# Editing a nanobody against an HTH araC/xylS-type domain-containing protein

The target was an HTH araC/xylS-type domain-containing protein from Prevotellaceae.

Target sequence: MQRNPQYRPDEVKSYRVRELFNRFMMLMERDFKLSRDVNYYASLMNISPKYLTNIVRQVTGHTPKVIIDQYVILQVKMQLRRTSQSIKELAWEYHFADASFFCRYFKKHTGQTPQEVRQ

Starting nanobody: EVQLQASGGGFVQPGGSLRLSCAASGATSGILLMGWFRQAPGKEREFVSAISTFFSGTHYYADSVKGRFTISRDNSKNTVYLQMNSLRAEDTATYYCAWDKLLSGSIIRTYWGQGTQVTVSS

Folding the sequences together gives this model.
């Protein structure tokens, strides 16, 4: 094993974990406005949500849900600050059921209303 | 308990350049986004530029500063820079740095530095 540098089991596992993590990040950054559901991304990757969670925790120390929420919130904050889109338009764009759900989601994750961030 | 210190402001003629710095100290783990905002007297604070530390879309600029301002970072010093070129009178403002940090779970909090004054006048 130590005299056969062509085979490194731990390196193979680390490479696969990194590859799957990168795949998740690419899909999430592509589809973040469409879906915040971990099952959606796991299905696209043909892996279980549990396996996806293990992968993301190994790389980041966080669950996929936390990573998705981080990305959504940062993108919404950037849109609030860079555009004049109404709250209703943003909720529609991000596929929230309505503006009320969107505002509660945003305040849960930032401590602020969308109006407060825009100011 | 992140503390942010912005510096590098000053007086400059139109067309001149300045470089702002924002250094962070304290609990700097979990930083997601580092950015600059500005506020002129009597106006609302507005977004200038930001840099992501984790996601692939890394650099953001307000339309009014694209091509003139460049944001960059130095991870070894927890410092973000804003290189401001081709400055105009309308860039006159107090410039604030702000960092978004992930707290427990899904909570993202914005920490603000004290402002540094930029004045562009002939």
């Amino acid at each position: 094993m130590q005299r056969n540098p062509q085979y490194r089991p731990d390196e193979v596992k680390s490479y696969r974990v990194r590859e799957l993590f990168n795949r998740f990040m690419m899909l999430m950054e592509r589809d973040f406005k469409l879906s915040r559901d971990v099952n959606y991304y796991a299905s696209l990757m043909n892996i279980s949500p549990k396996y996806l969670t293990n992968i993301v925790r190994q790389v980041t120390g966080h669950t996929p849900k936390v990573i998705i929420d981080q990305y959504v919130i940062l993108q919404v904050k950037m849109q609030l600050r860079r555009t004049s889109q109404s709250i209703k338009e943003l909720a529609w764009e991000y596929h929230f059921a309505d503006a009320s759900f969107f505002c509660r989601y945003f305040k849960k994750h930032t401590g602020q209303t969308p109006q407060e961030v825009r100011q | 308990e992140v503390q942010l210190q912005a510096s590098g402001g000053g007086f400059v003629q139109p067309g001149g350049s300045l470089r702002l710095s924002c250094a962070a100290s304290g609990a700097t783990s979990g930083i997601l986004l580092m950015g600059w905002f500005r506020q002129a007297p009597g106006k609302e604070r507005e977004f200038v530029s930001a840099i992501s530390t984790f996601f692939s879309g890394t650099h953001y600029y307000a339309d009014s500063v694209k091509g003139r301002f460049t944001i960059s970072r130095d991870n070894s010093k927890n410092t973000v820079y804003l290189q401001m070129n081709s400055l105009r009178a309308e860039d006159t403002a107090t410039y604030y740095c702000a960092w978004d940090k992930l707290l427990s779970g899904s909570i993202i909090r914005t920490y603000w530095g004290q402002g540094t004054q930029v004045t562009v006048s002939s």

All structures, and every verdict on whether an edit helped or harmed binding, came from computation rather than measurement.

## Round 1: D100K + G105D + S106R

The D100K + G105D + S106R variant's predicted affinity sank far below that of the starting design, which remained the incumbent. In the binder's CDR3 loop, D100 had formed a salt bridge with target K77 and rested against L74. Binder S106 had made a backbone hydrogen bond to target H109, while G105 had no regular partner.

The variant could not be placed reliably on the target. A lysine facing target K77 would turn attraction into repulsion, a plausible cause, although the other edits may have contributed.

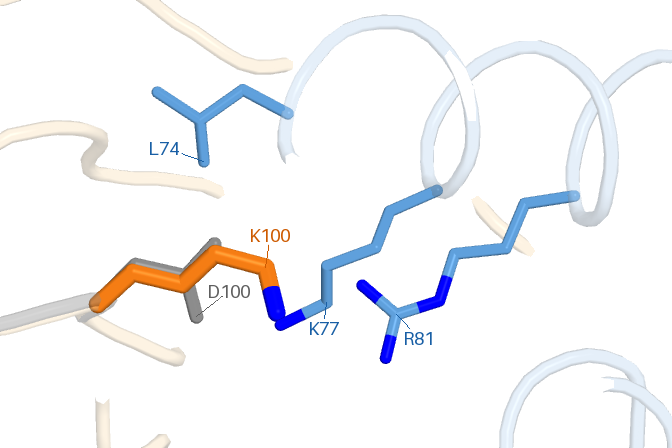
D100K laid onto the earlier pose near target L74, K77 and R81, with the old side chain gray, the new one orange and target residues blue. Each close-up shows one of several predicted models, with close polar atoms joined by dashes; the discussion ignores those that don't recur across predictions.

## Round 2: D100E + G105S + I107S

For D100E + G105S + I107S, modelled binding was higher, and the variant became the incumbent. Binder E100, longer than aspartate but equally charged, kept the salt bridge to target K77 while giving up the packing on L74. Neither new serine made a lasting contact, so the contact of binder I107 with target H109 disappeared.

Among other adjustments, binder F54 and Y60 gained contact with target L74, and binder S106 with target V66. No single edit could be credited.

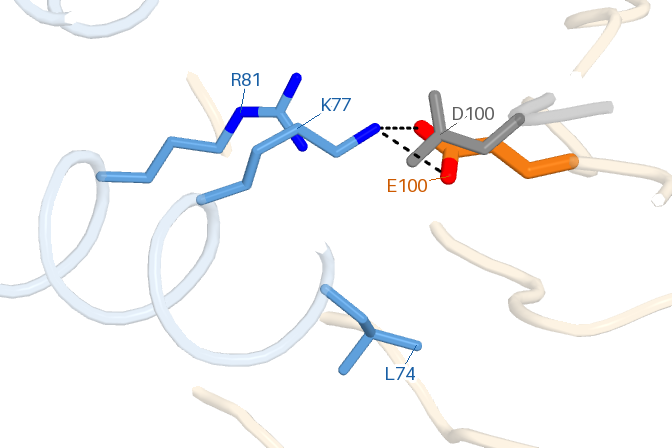
D100E beside target L74, K77 and R81.

## Round 3: F55G

When the binder took on F55G, its expected engagement was severely impaired, and the edit was dropped. In the incumbent, this CDR2 phenylalanine lay against target N22 and M26 and made a backbone hydrogen bond to E29. With glycine, no dependable binding arrangement emerged. Losing the ring and loosening the backbone probably cost more than this version of the binder could absorb.

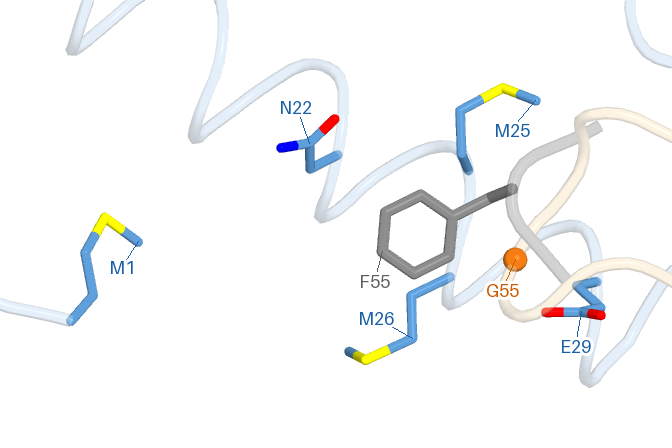
F55G near target N22, M25, M26 and E29.

## Round 4: I108S

The I108S substitution sharply reduced predicted affinity and was not kept. Binder I108, in CDR3, had leaned on target Q70, and the serine variant found no convincing position. A small polar side chain offers less packing surface than isoleucine, which apparently mattered in this sequence background.

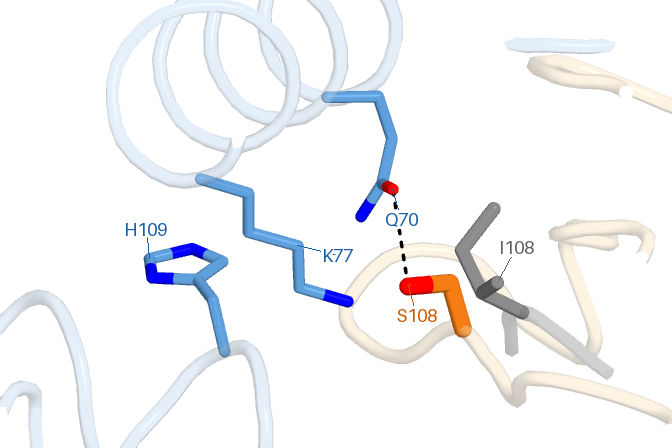
I108S near target Q70, K77 and H109.

## Round 5: K101Q

When K101Q was introduced into the incumbent, computed binding improved, and the edit was carried forward. Neither lysine nor glutamine at this CDR3 position touched the target consistently. The differences appeared in CDR2, where binder F54 traded target Y71 and L74 for T60 and I67, and binder F55 gained target M28.

Direct contacts did not explain the benefit. Removing a positive charge may have altered the loop's shape or eased the approach to a surface bearing target K77 and R81.

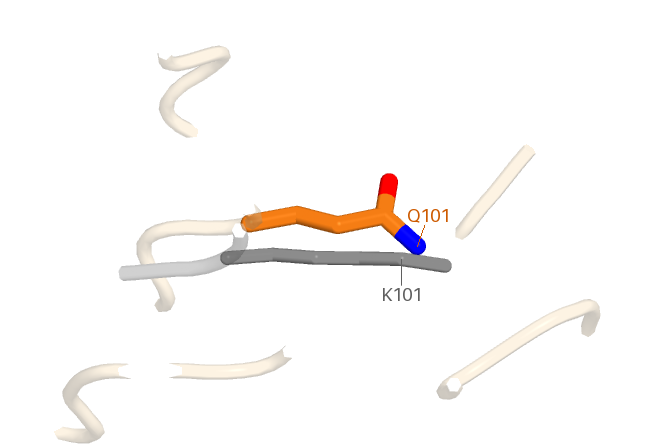
K101Q, with no target residue near enough to be drawn.

## Round 6: E100Q + L102Y + S106D

The thing to know about E100Q + L102Y + S106D is that it greatly weakened the predicted interaction, so the incumbent stood. Binder E100 had paired with target K77, and binder L102 had nestled against target H62, V66 and Q70. Binder S106 had hydrogen-bonded to target H62 and touched V66.

No trustworthy complex was obtained. Glutamine cannot supply the charge for a salt bridge, tyrosine may have crowded the leucine's site, and aspartate would bring charge beside a nonpolar valine. Any of these could have been responsible.

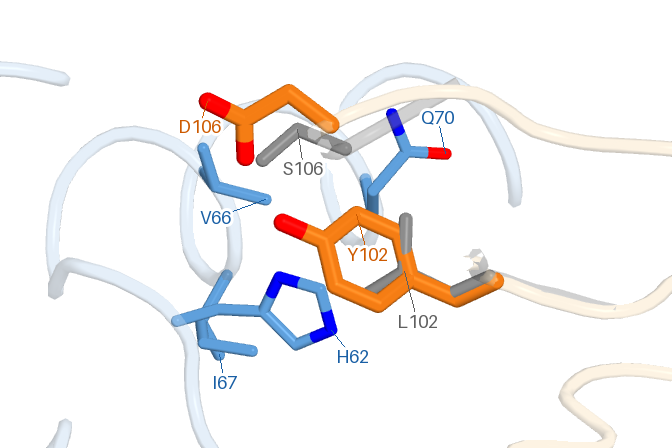
L102Y + S106D laid onto the earlier pose near target H62, V66, I67 and Q70.

## Round 7: F55G + G57V + I108S

The F55G + G57V + I108S variant's predicted affinity rose above the incumbent's, and all three edits were adopted. Binder F55 had by now lain against target M25, M28, Q70, Y71 and L74, whereas G55 only grazed M25 and E29. The neighbouring binder F54 picked up target Q70 and Y71, apparently taking over part of the vacated surface. Binder S108 merely brushed target Q70, position 57 had no steady partner before or after, and framework F47 gained target R82.

Two edits that had each failed alone thus belonged to a successful combination. The branched V57 may have restrained the loop, but K101Q had also arrived since those failures, so the source of the rescue remained uncertain.

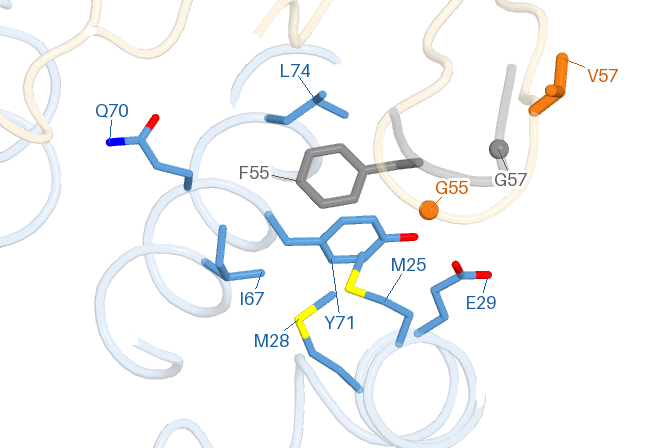
F55G + G57V near target M25, M28, E29, Q70, Y71 and L74.

## Round 8: F54V + L103W + S106M

For F54V + L103W + S106M, computed binding was much lower, and the edits were discarded. Binder F54 had spanned target M25, I67, Q70, Y71 and L74, a largely nonpolar patch that valine was probably too small to cover. Methionine removed the hydroxyl of binder S106, which had hydrogen-bonded to target H62, and tryptophan added bulk where binder L103 had scarcely reached that histidine. The model gave no clear placement, and the effects could not be separated.

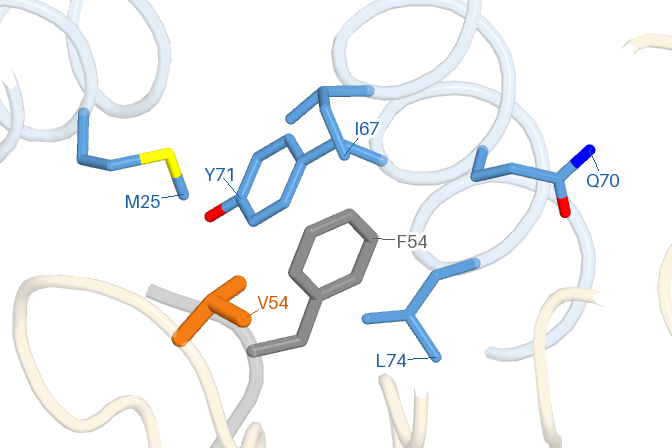
F54V among target M25, I67, Q70, Y71 and L74.

## Round 9: S52N + F54L + S106A

With S52N + F54L + S106A, the binder's expected engagement was badly impaired, and the incumbent stayed. Binder L54 retained most of the phenylalanine's partners but lost target I67. Binder A106 still touched target V66 but could not hydrogen-bond to H62. In CDR2, S52 had skimmed target L74, and N52 made only glancing contact with Y71, L74 and Q75.

The contact changes looked modest for so large a decline, though they suggested that the ring, the hydroxyl or both were valuable.

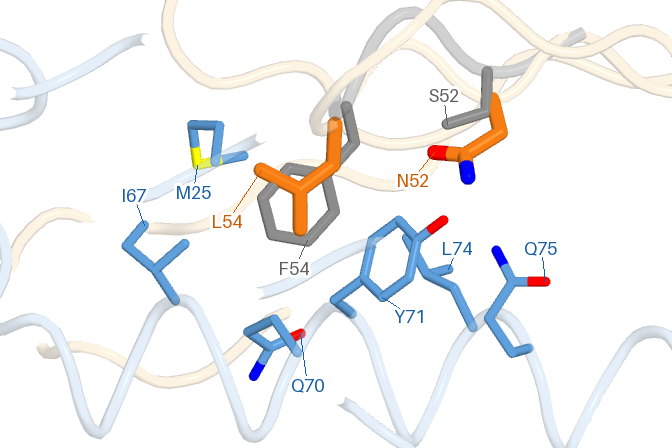
F54L + S52N near target M25, I67, Q70, Y71, L74 and Q75.

## Round 10: L33M + F54I + L102I

The L33M + F54I + L102I substitutions greatly reduced modelled affinity and were rejected. Binder L33, in CDR1, had rested on target L74 and M78, while binder F54 and L102 had covered their patches on the target around Q70. The variant had no well-defined bound position. All three edits preserved hydrophobic character, which suggested that side-chain shape also mattered at one or more of these sites.

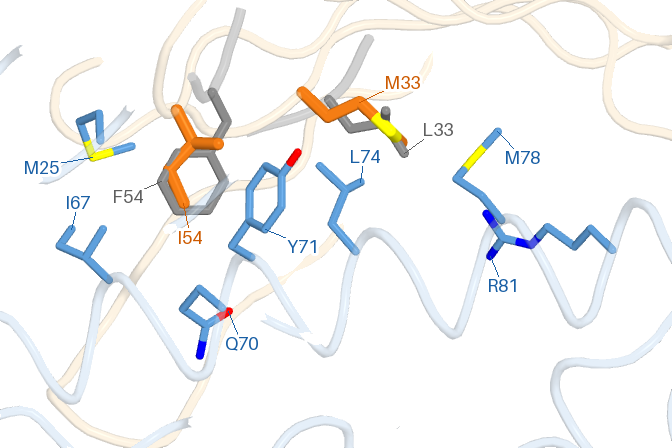
F54I + L33M near target M25, I67, Y71, L74 and M78.

## Round 11: S52D

When S52D entered the incumbent, predicted binding declined steeply, and serine was retained. Binder S52 had made only marginal contact with target L74, yet this edit alone left no credible complex. A carboxylate beside a leucine would probably lose water without gaining a compensating partner. A residue can contribute little contact and still be hard to replace.

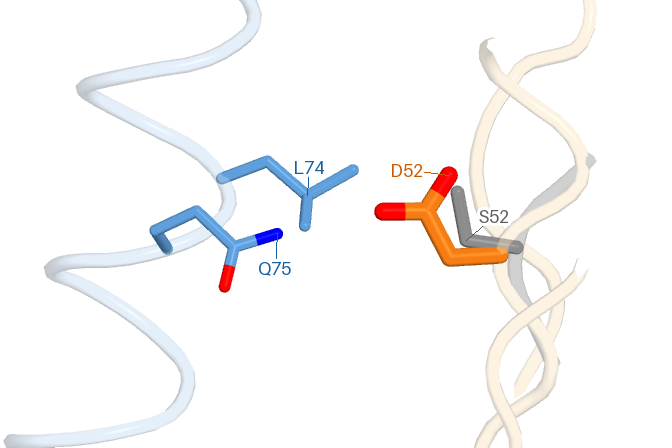
S52D laid onto the earlier pose near target L74 and Q75.

## Round 12: L32I + G55P + R109Q

The main point about L32I + G55P + R109Q is that it weakened the computed interaction, leaving the incumbent in place. Binder I32 settled against target Q70 and binder P55 against target M25, E29 and Y71, where their predecessors had made only faint contact. Binder position 109 had no regular partner in either form.

However, the binder shifted. Its E100 gained a salt bridge to target R81, but its F54 lost target L74 and its S56 lost both backbone and side-chain hydrogen bonding to target E29. The new contacts apparently did not repay those losses.

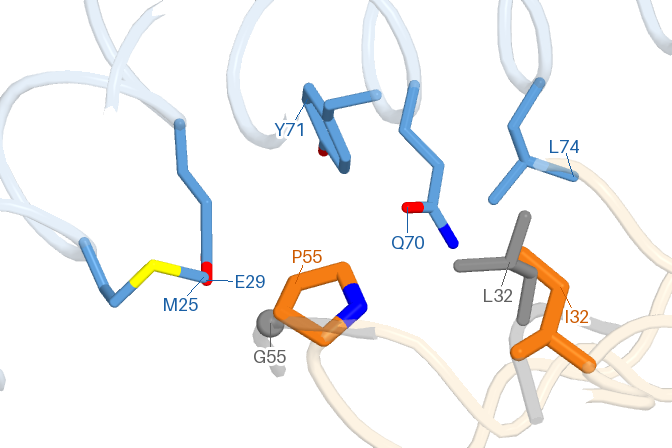
G55P + L32I near target M25, E29, Q70, Y71 and L74.

## Round 13: G55S

The G55S variant's predicted affinity fell far below the incumbent's, and glycine stayed. Binder G55 had hardly touched target M25 and E29, so lost contacts did not explain why the variant could not be positioned with confidence. With the ring gone from this position, the loop may have relied on a backbone conformation that glycine adopts more readily.

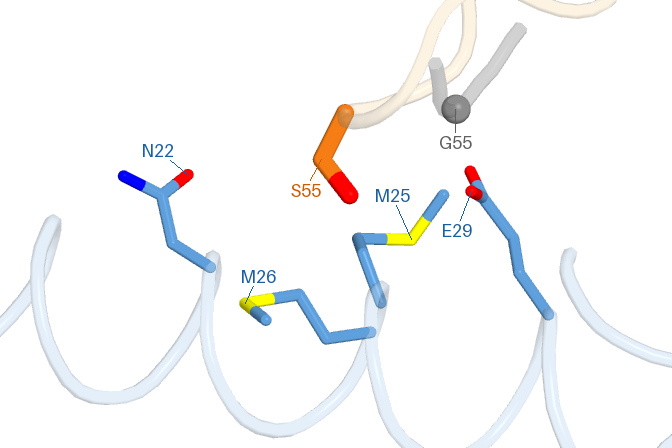
G55S near target N22, M25, M26 and E29.

## Round 14: F54L + L102Q + S108N

For F54L + L102Q + S108N, modelled binding was far lower, and nothing was carried forward. All three binder positions had bordered target Q70, although S108 did so only lightly. No reliable structure of the complex resulted. Shrinking F54 while making L102 polar plausibly weakened both packing sites, though the asparagine could not be ruled out.

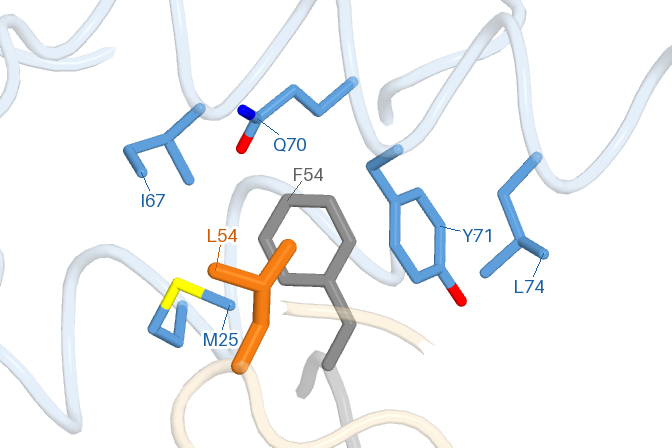
F54L among target M25, I67, Q70, Y71 and L74.

## Round 15: G30D + G55P + V57G

Once the binder took on G30D + G55P + V57G, its expected engagement was strongly impaired, and the incumbent held. Binder D30 gained a hydrogen bond to target H62 where glycine had no steady contact, binder P55 lay against target M25, and position 57 still lacked a partner.

Meanwhile, binder F54 lost target I67, binder Y60 lost target R82, and binder S56 lost its backbone hydrogen bond to target E29. That bond vanished in both P55 variants, hinting that proline distorted CDR2, although removing V57 may also have mattered.

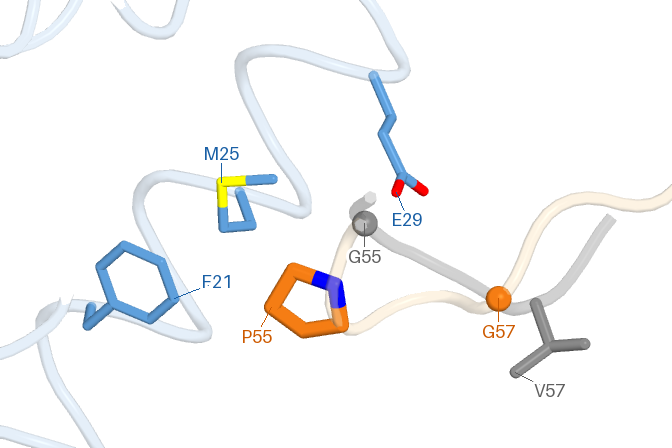
G55P + V57G near target F21, M25 and E29.

## Round 16: S52F + L102V + L103R

The S52F + L102V + L103R substitutions cut predicted affinity drastically and were set aside. With no secure placement to inspect, the causes could only be inferred. Phenylalanine may have been too large where binder S52 approached target L74, and valine too short to reproduce the packing of binder L102 on target H62, V66 and Q70. Arginine also put a positive charge near that histidine.

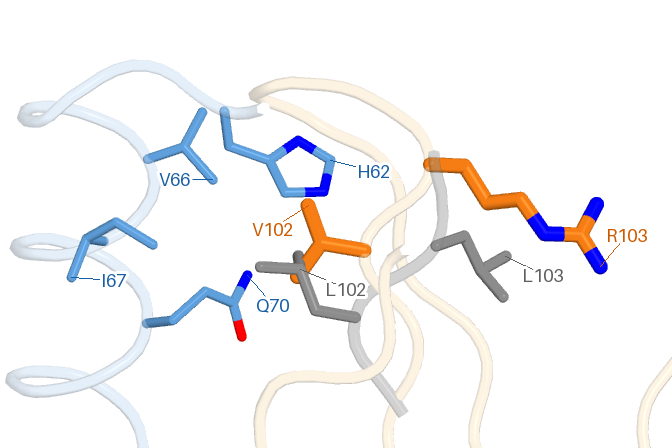
L102V + L103R near target H62, V66, I67 and Q70.

## Round 17: L32Y + S56I + S106H

When L32Y + S56I + S106H was introduced, computed binding declined sharply, and the incumbent was unchanged. Binder S56 and S106 had hydrogen-bonded to target E29 and H62 respectively, while binder L32 had just reached target Q70 and L74. The variant's binding geometry was unresolved. Isoleucine has no hydroxyl to offer the glutamate, and the two added rings may have crowded the interface.

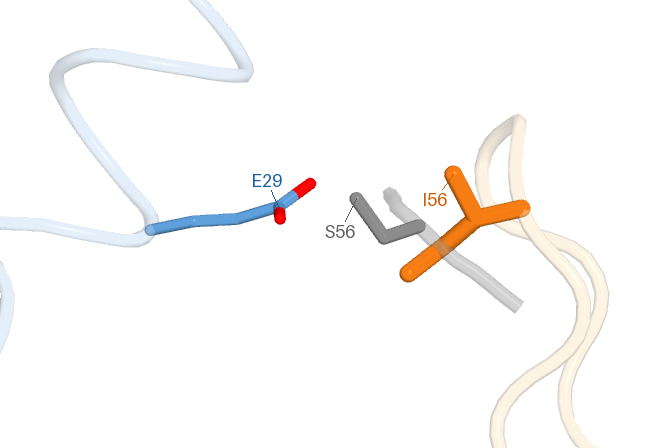
S56I laid onto the earlier pose beside target E29.

## What the target wants from a binder

The best design came from round 7 and carried F55G + G57V + D100E + K101Q + G105S + I107S + I108S. Its predicted binding was far better than that of the start, and its interface was modelled with moderate confidence.

Final nanobody: EVQLQASGGGFVQPGGSLRLSCAASGATSGILLMGWFRQAPGKEREFVSAISTFGSVTHYYADSVKGRFTISRDNSKNTVYLQMNSLRAEDTATYYCAWEQLLSSSSSRTYWGQGTQVTVSS

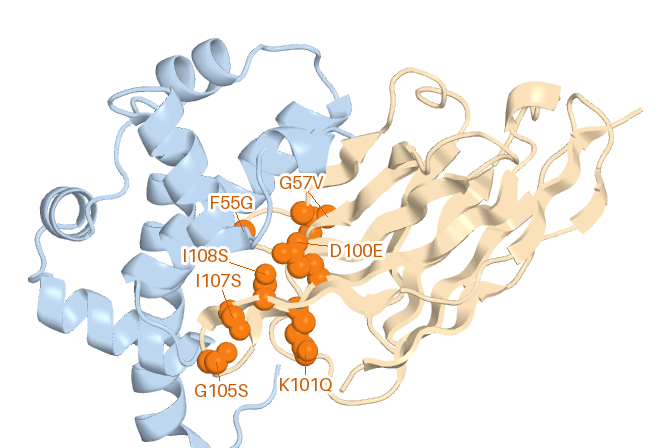
The final complex, with the target pale blue, the binder pale orange and side chains that differ from the start as orange spheres.

The predictions favored well-fitted hydrophobic side chains on the target's helical surface: phenylalanine at binder position 54 against target M25, I67, Q70, Y71 and L74, leucine at 102 against H62, V66 and Q70, and leucine at 33 against L74 and M78. They also favored an acidic residue at binder position 100 for target K77, and serines at 56 and 106 for target E29 and H62. These preferences rested on contacts and combined edits. The binder's framework residues F37, F47, Y60 and Y61, never edited, covered target Q75, M78, R81 and R82.

In the final background, the predictions favored serine at binder position 52 and glycine at 55, alongside V57 and an uncharged Q101. They disfavored aspartate at 52, serine at 55, and combinations that put proline at 55, replaced F54 with an aliphatic residue, removed the negative charge at 100 or sacrificed the hydrogen-bonding serines.